A glycine, the one amino acid without a side chain, sits between two valines in a strand of our target, a bacterial CheW-like domain-containing protein. A 77-residue minibinder is modelled against this surface. Every structure and outcome here is computed, and none rests on a binding measurement.

The target: MLEKATQLFQDSGGKLLTFMIGGQEYGIQILEAREVVGMMPIEPVPQTPSFMKGVINLRGSIIPVIDLRIKFGMPHKDPTPESCIVKVDIQGHSTGCVVDFLVGVVTIEPKDFEESPELGANIHTDFILGMAKLDKRVIIILDMEAVLSNEELSQLTEGHRFVTREKVESAAPAS

The starting binder: PSFSAKIVFQTKDSLIIRREADGQIDYVIVLKELNGKYSIKFDEDDIEEVDSLEEALEAYKKKFPDNPEAQKLELKN

That glycine is the target's Gly104. Each variant changes one binder residue and is compared with the parent, the best design so far.

## Ile16Val

Ile16, on the binder's second strand, rests against the target's Leu102 and Gly104. Does Ile16Val compromise predicted recognition of the target?

Result: Yes, severely. The variant has no reliable binding pose. Valine is just one carbon shorter, which suggests that reach matters opposite a glycine, where the binder must supply the bulk.

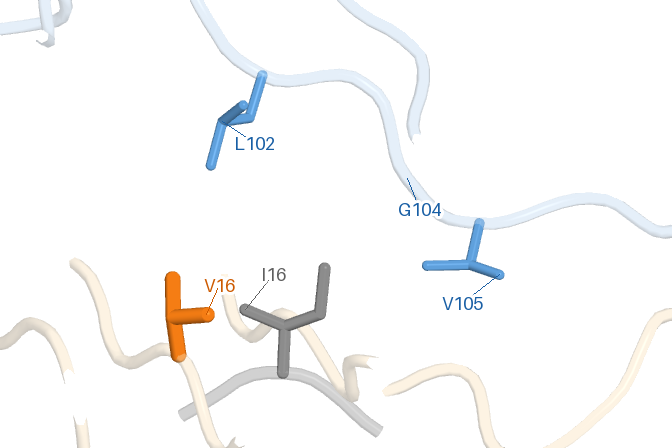
Ile16Val near the target's Leu102, Gly104 and Val105, with the old side chain gray, the new one orange and target residues blue. Dashes in these pictures mark polar contacts in a single prediction; the text goes by what most predictions agree on, which may be fewer bonds.

## Lys41Asp

Lys41, on the binder's fourth strand, hydrogen-bonds to the backbone of the target's Arg34. Is the design predicted to be a worse binder than the parent after Lys41Asp?

Result: Yes, it binds worse in the model, with an uncertain pose. Lysine can probably donate a hydrogen bond to a backbone carbonyl here, which the short, negative aspartate cannot.

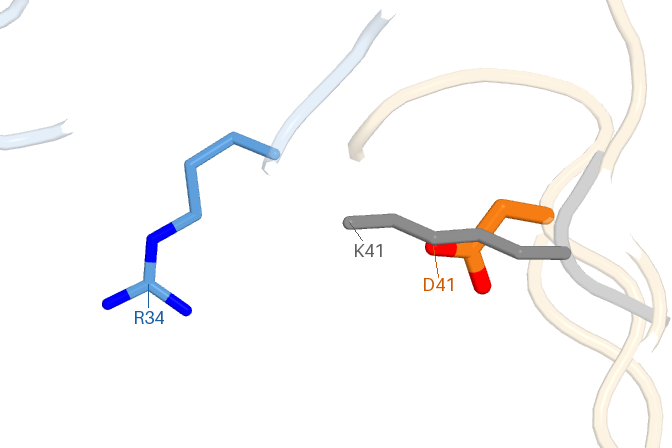
Lys41Asp beside the target's Arg34.

## Leu34Gln

Leu34, in a binder loop, touches the target's Gly13. Would the Leu34Gln variant be preferred over the parent for engaging the target?

Result: No, the parent is predicted to bind better. The variant's placement is unsettled, perhaps because a polar amide covers this loop less well than a nonpolar leucine.

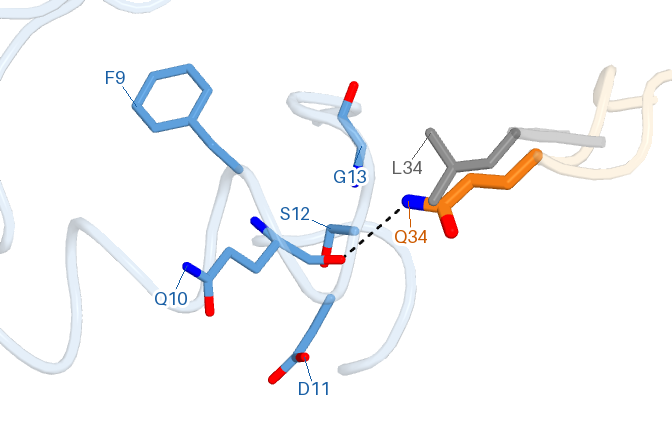
Leu34Gln with the target's stretch from Phe9 to Gly13.

## Ile16Thr

Return to the binder's Ile16, lying over the target's Leu102 and Gly104. Does Ile16Thr compromise predicted recognition?

Result: Yes, recognition suffers, and no dependable pose emerges. Threonine is both shorter and more polar, so it probably fills the space poorly. The contacts do not explain why it costs less than valine.

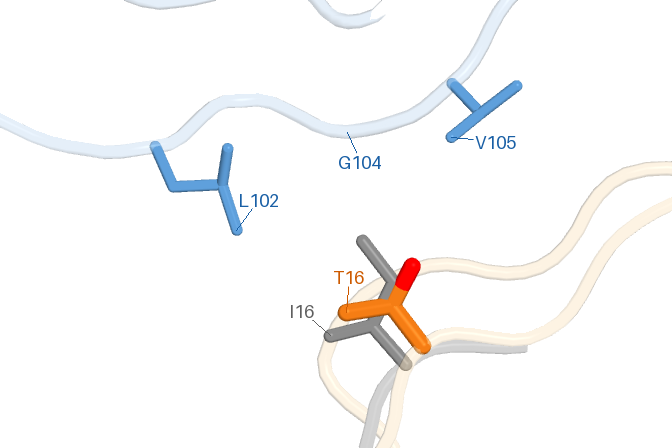
Ile16Thr facing the target's Leu102, Gly104 and Val105.

## Gln24Ser

Gln24, on the binder's third strand, only grazes the target's Met40. Is the design predicted to bind worse than the parent after Gln24Ser?

Result: Yes, it is expected to bind worse, and its position on the target becomes doubtful. So faint a contact hardly accounts for the loss.

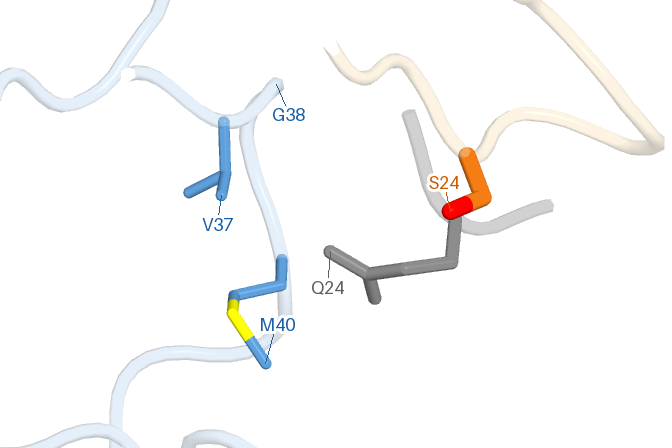
Gln24Ser near the target's Val37, Gly38 and Met40.

## Ile16Lys

Ile16Lys puts a long, positive side chain where the binder meets the target's Leu102 and Gly104. Would this variant be preferred over the parent?

Result: No, the parent is predicted to bind far better. The variant cannot be placed with confidence. Length alone seems insufficient: burying a charge against a nonpolar patch means giving up water without gaining a partner.

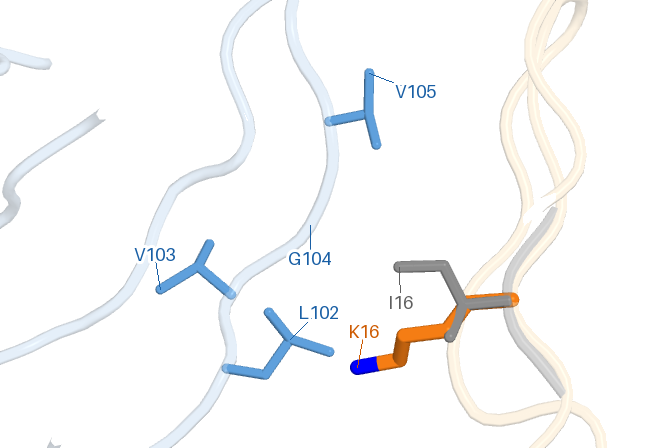
Ile16Lys, laid onto the parent's pose, with the target's Leu102 through Val105.

## Tyr27Glu

Tyr27, on the binder's third strand, makes a backbone-to-backbone hydrogen bond with the target's Val36 and lies against Val36, Val37 and Leu102. Does Tyr27Glu compromise predicted recognition?

Result: Yes, greatly, and no trustworthy pose remains. Glutamate has the same backbone atoms, so the likely cause is the exchange of a broad ring for a charge among nonpolar neighbours.

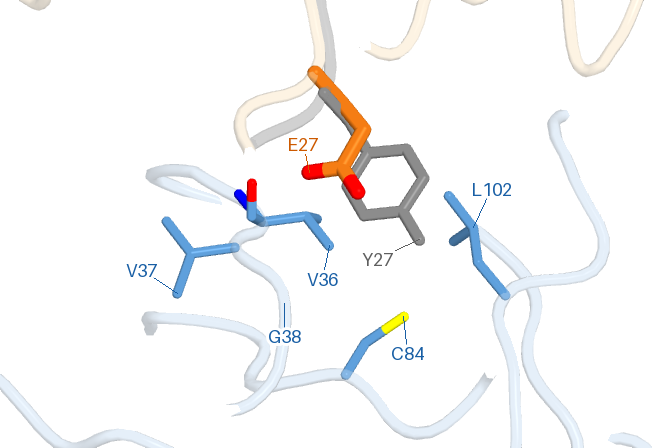
Tyr27Glu, superimposed on the parent's pose, with the target's Val36, Val37, Gly38, Cys84 and Leu102.

## Ser14Ile

Ser14, on the binder's second strand, touches the target's Val105. Is the design predicted to be a worse binder after Ser14Ile?

Result: Yes, it binds far worse in the model and has no clear pose. Isoleucine beside valine sounds compatible, but there may be room only for a small side chain.

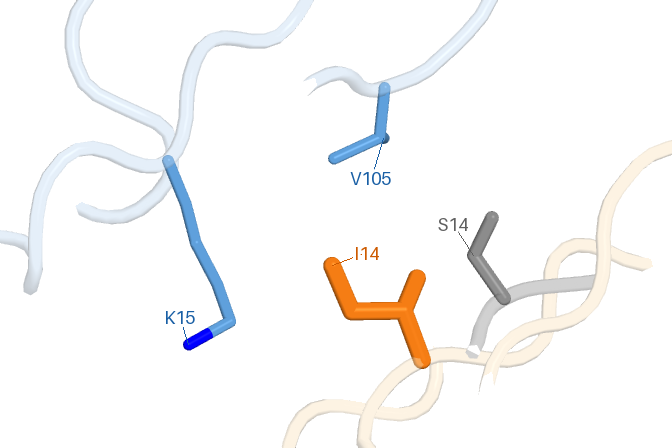
Ser14Ile near the target's Lys15 and Val105.

## Ile16Arg

Ile16Arg replaces the binder's contact with the target's Leu102 and Gly104 by a side chain with a flat, charged tip. Would this variant be preferred over the parent?

Result: No, the prediction strongly favors the parent, and the variant's pose is unresolved. Together, the substitutions at this position suggest a need for both isoleucine's size and its nonpolar character.

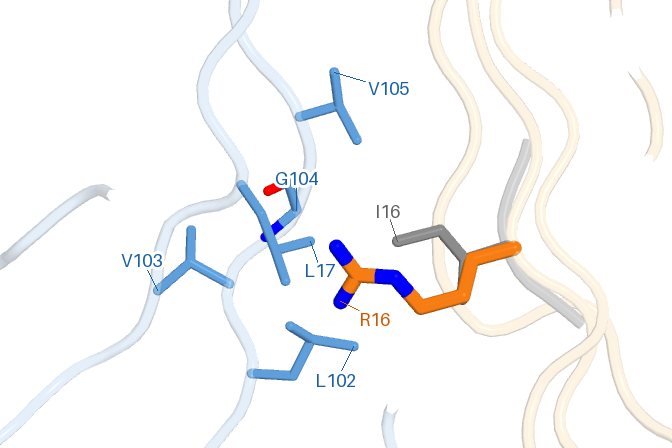
Ile16Arg, laid onto the parent's pose, with the target's Leu17 and Leu102 through Val105.

## Tyr27Ala

The binder's Tyr27 pairs its backbone with the target's Val36 and contacts Val36, Val37 and Leu102. Does Tyr27Ala, which leaves only a methyl group, compromise predicted recognition?

Result: Yes, heavily, with no credible pose. Alanine adds no charge, so losing the ring appears sufficient to do the damage, an inference that also fits glutamate.

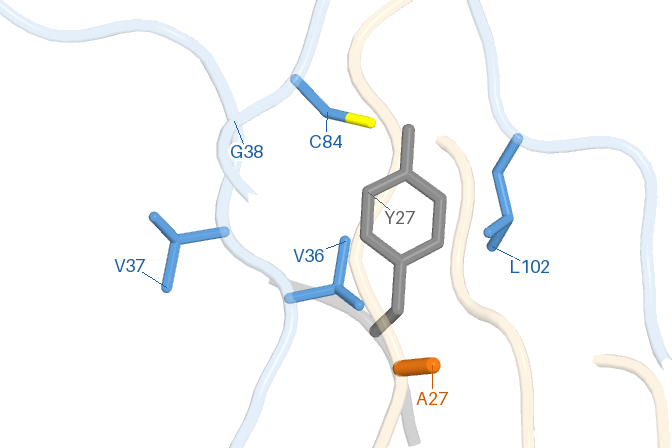
Tyr27Ala with the target's Val36, Val37, Gly38, Cys84 and Leu102.

## Ile25Glu

Ile25, on the binder's third strand, sits against the target's Gly38, and their backbones share a hydrogen bond. Is the design predicted to bind worse after Ile25Glu?

Result: Yes, far worse, and the model cannot settle on a pose. Isoleucine favors strand structure and may shield that bond from water; glutamate is probably poorer at both jobs.

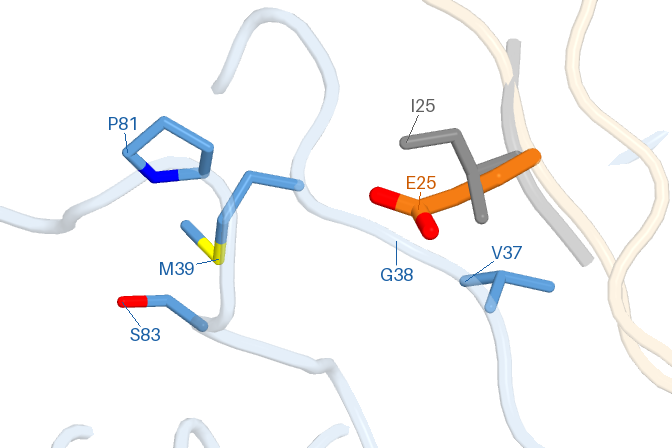
Ile25Glu, overlaid on the parent's pose, near the target's Val37, Gly38, Met39 and Pro81.

## Glu44Lys

Glu44, in a binder loop, just brushes the target's Arg34 and Lys87. Would the Glu44Lys variant be preferred over the parent?

Result: No, the parent is expected to bind far better. The variant lacks a reliable pose. Charges act at a distance, so repulsion from two positive neighbours is plausible even where direct contact is light.

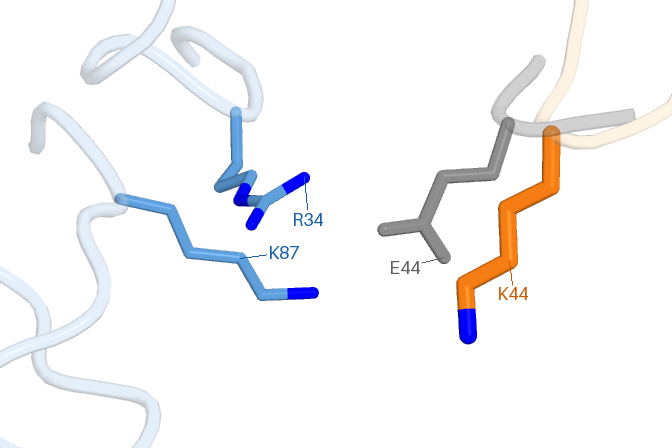
Glu44Lys, laid onto the parent's pose, with the target's Arg34 and Lys87.

## Leu34Thr

The binder's Leu34 leans on the target's Gly13. Does Leu34Thr compromise predicted recognition?

Result: Yes, by a large margin, leaving the pose in doubt. Like glutamine, threonine probably gives up useful nonpolar contact, and its shorter reach may explain the greater loss.

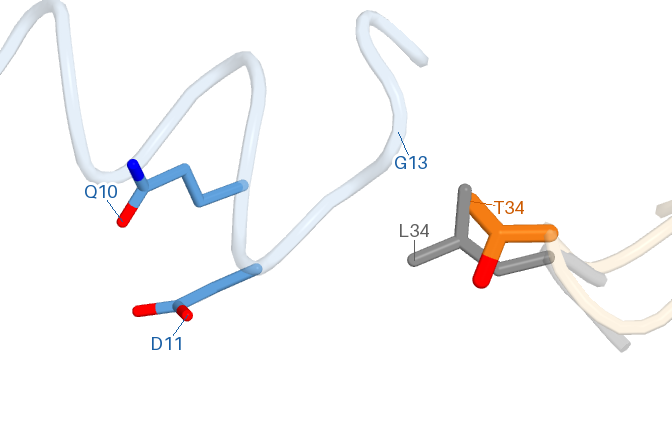
Leu34Thr, superimposed on the parent's pose, near the target's Gln10, Asp11 and Gly13.

## Phe9Asn

Phe9, on the binder's first strand, lies against the target's Gly104 and Val105. Is the design predicted to be a worse binder after Phe9Asn?

Result: No, it is predicted to bind far better, and it becomes the parent. Asn9 keeps the contact with Gly104 and hydrogen-bonds to the backbone of Val105. Elsewhere, the binder's Asp13 gains a salt bridge with the target's Lys15, its Ile16 reaches Val105, and its Arg18 hydrogen-bonds to the backbone of the target's Pro81. A small amide can satisfy an exposed backbone group as a phenyl ring cannot, and may let the whole binder seat more closely.

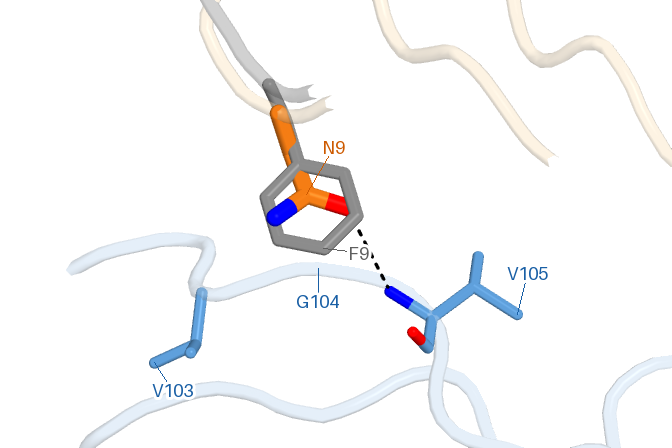
Phe9Asn alongside the target's Val103, Gly104 and Val105.

## Arg18Lys

In the parent, now carrying Asn9, Arg18 on the second strand bonds to the backbone of the target's Pro81. Would the Arg18Lys variant be preferred?

Result: No, the parent is predicted to bind far better. Lys18 forms a salt bridge with the target's Glu82 instead, while the binder's Lys41 loses a hydrogen bond to the backbone of the target's Ala33. Arginine's reach and forked tip seem to matter beyond its charge; a new salt bridge need not repay lost backbone bonds.

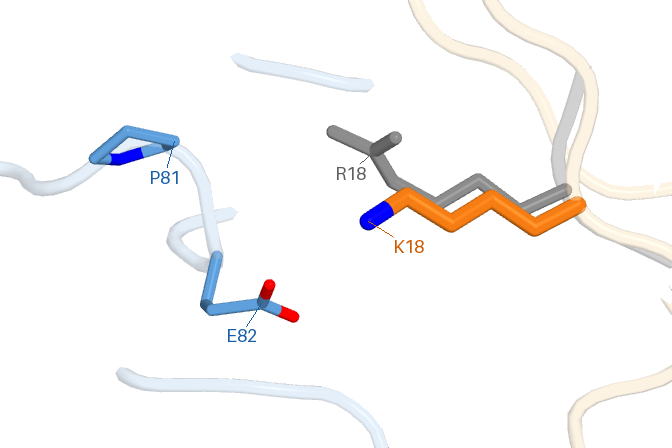
Arg18Lys near the target's Pro81 and Glu82.

## Glu44Lys with Asn9 present

In this parent, the binder's Glu44 presses against the target's Arg34 and forms salt bridges with Arg34 and Lys87, though it also lies near the negative Glu35. Does Glu44Lys compromise predicted recognition here?

Result: Yes, severely. Lys44 makes no lasting contact with the target. The binder's Lys41 also loses its bond to the target's Ala33, and its Asp43 loses contact with the target's Arg59. As before, the positive pair appears to outweigh Glu35 in deciding which charge fits.

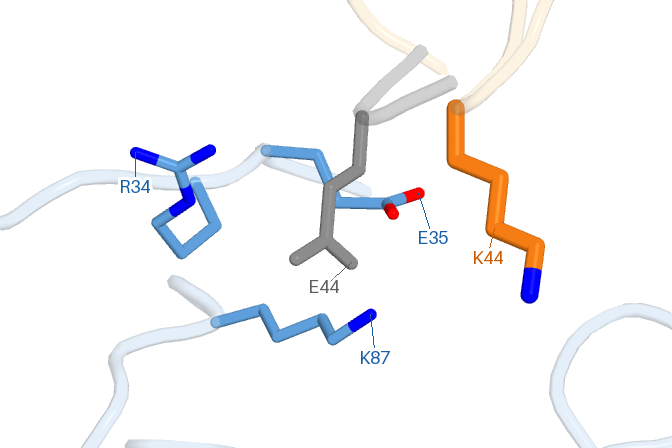
Glu44Lys among the target's Arg34, Glu35 and Lys87.

## Asp43Asn

Asp43, on the binder's fourth strand, rests against the target's Arg59. Is the design predicted to bind worse than the parent after Asp43Asn?

Result: No, it binds better in the model, and the mutation is kept. Asn43 preserves the contact, and the binder's Asp45 gains a salt bridge with Arg59. Removing a negative charge may ease repulsion from the target's nearby Glu35 and leave Arg59 free to pair with Asp45.

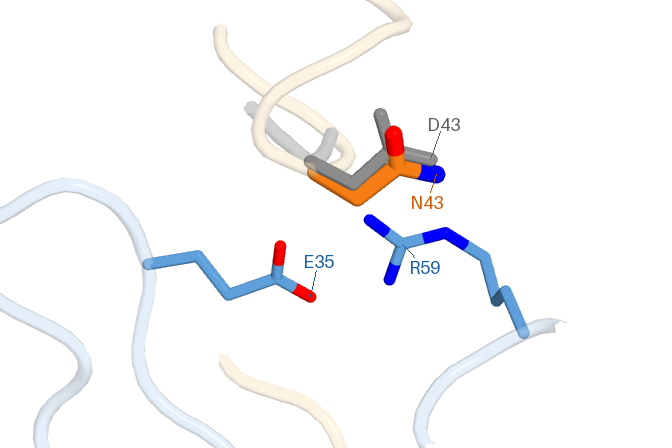
Asp43Asn near the target's Glu35 and Arg59.

## What the target wants

The best design overall is Phe9Asn + Asp43Asn, predicted to bind far better than the starting binder and modelled with a confident interface.

Its sequence: PSFSAKIVNQTKDSLIIRREADGQIDYVIVLKELNGKYSIKFNEDDIEEVDSLEEALEAYKKKFPDNPEAQKLELKN

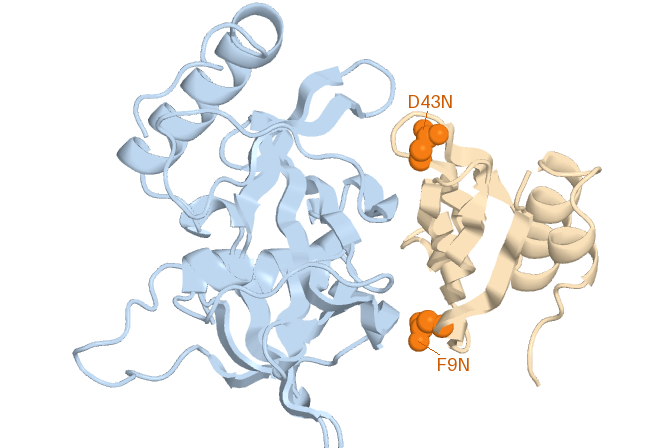
The final complex, with the target pale blue, the binder pale orange and the side chains that differ from the start as orange spheres.

The predictions favor a binder whose third strand pairs with the target's Val36 and Gly38, using a large aromatic at position 27 and a branched nonpolar residue at 25. Next to these, the target's Leu102, Gly104 and Val105 are best covered by a full isoleucine at binder position 16, with a small serine at 14 and an asparagine at 9 bonding to the backbone. Leucine is favored at 34, where it now touches the target's Asp11, and glutamine at 24, for unclear reasons. The binder's Leu31 contacts the target's Ile30 and Val105 but is untested.

Around this core, the models favor Arg18 and Lys41 on the binder as donors to the target's backbone, and an acid at 44 facing the target's Arg34 and Lys87. Neutral Asn43 is preferred beside the target's Arg59, which pairs with the binder's Asp45, while the binder's Asp13 pairs with the target's Lys15.

The predictions argue against shrinking or charging positions 16 and 27, placing an acid at 25 or 41, adding bulk at 14, making 34 polar, or putting lysine at 18 or 44. Many of those variants have no reliable pose, so the preferences are firmer than the explanations for them.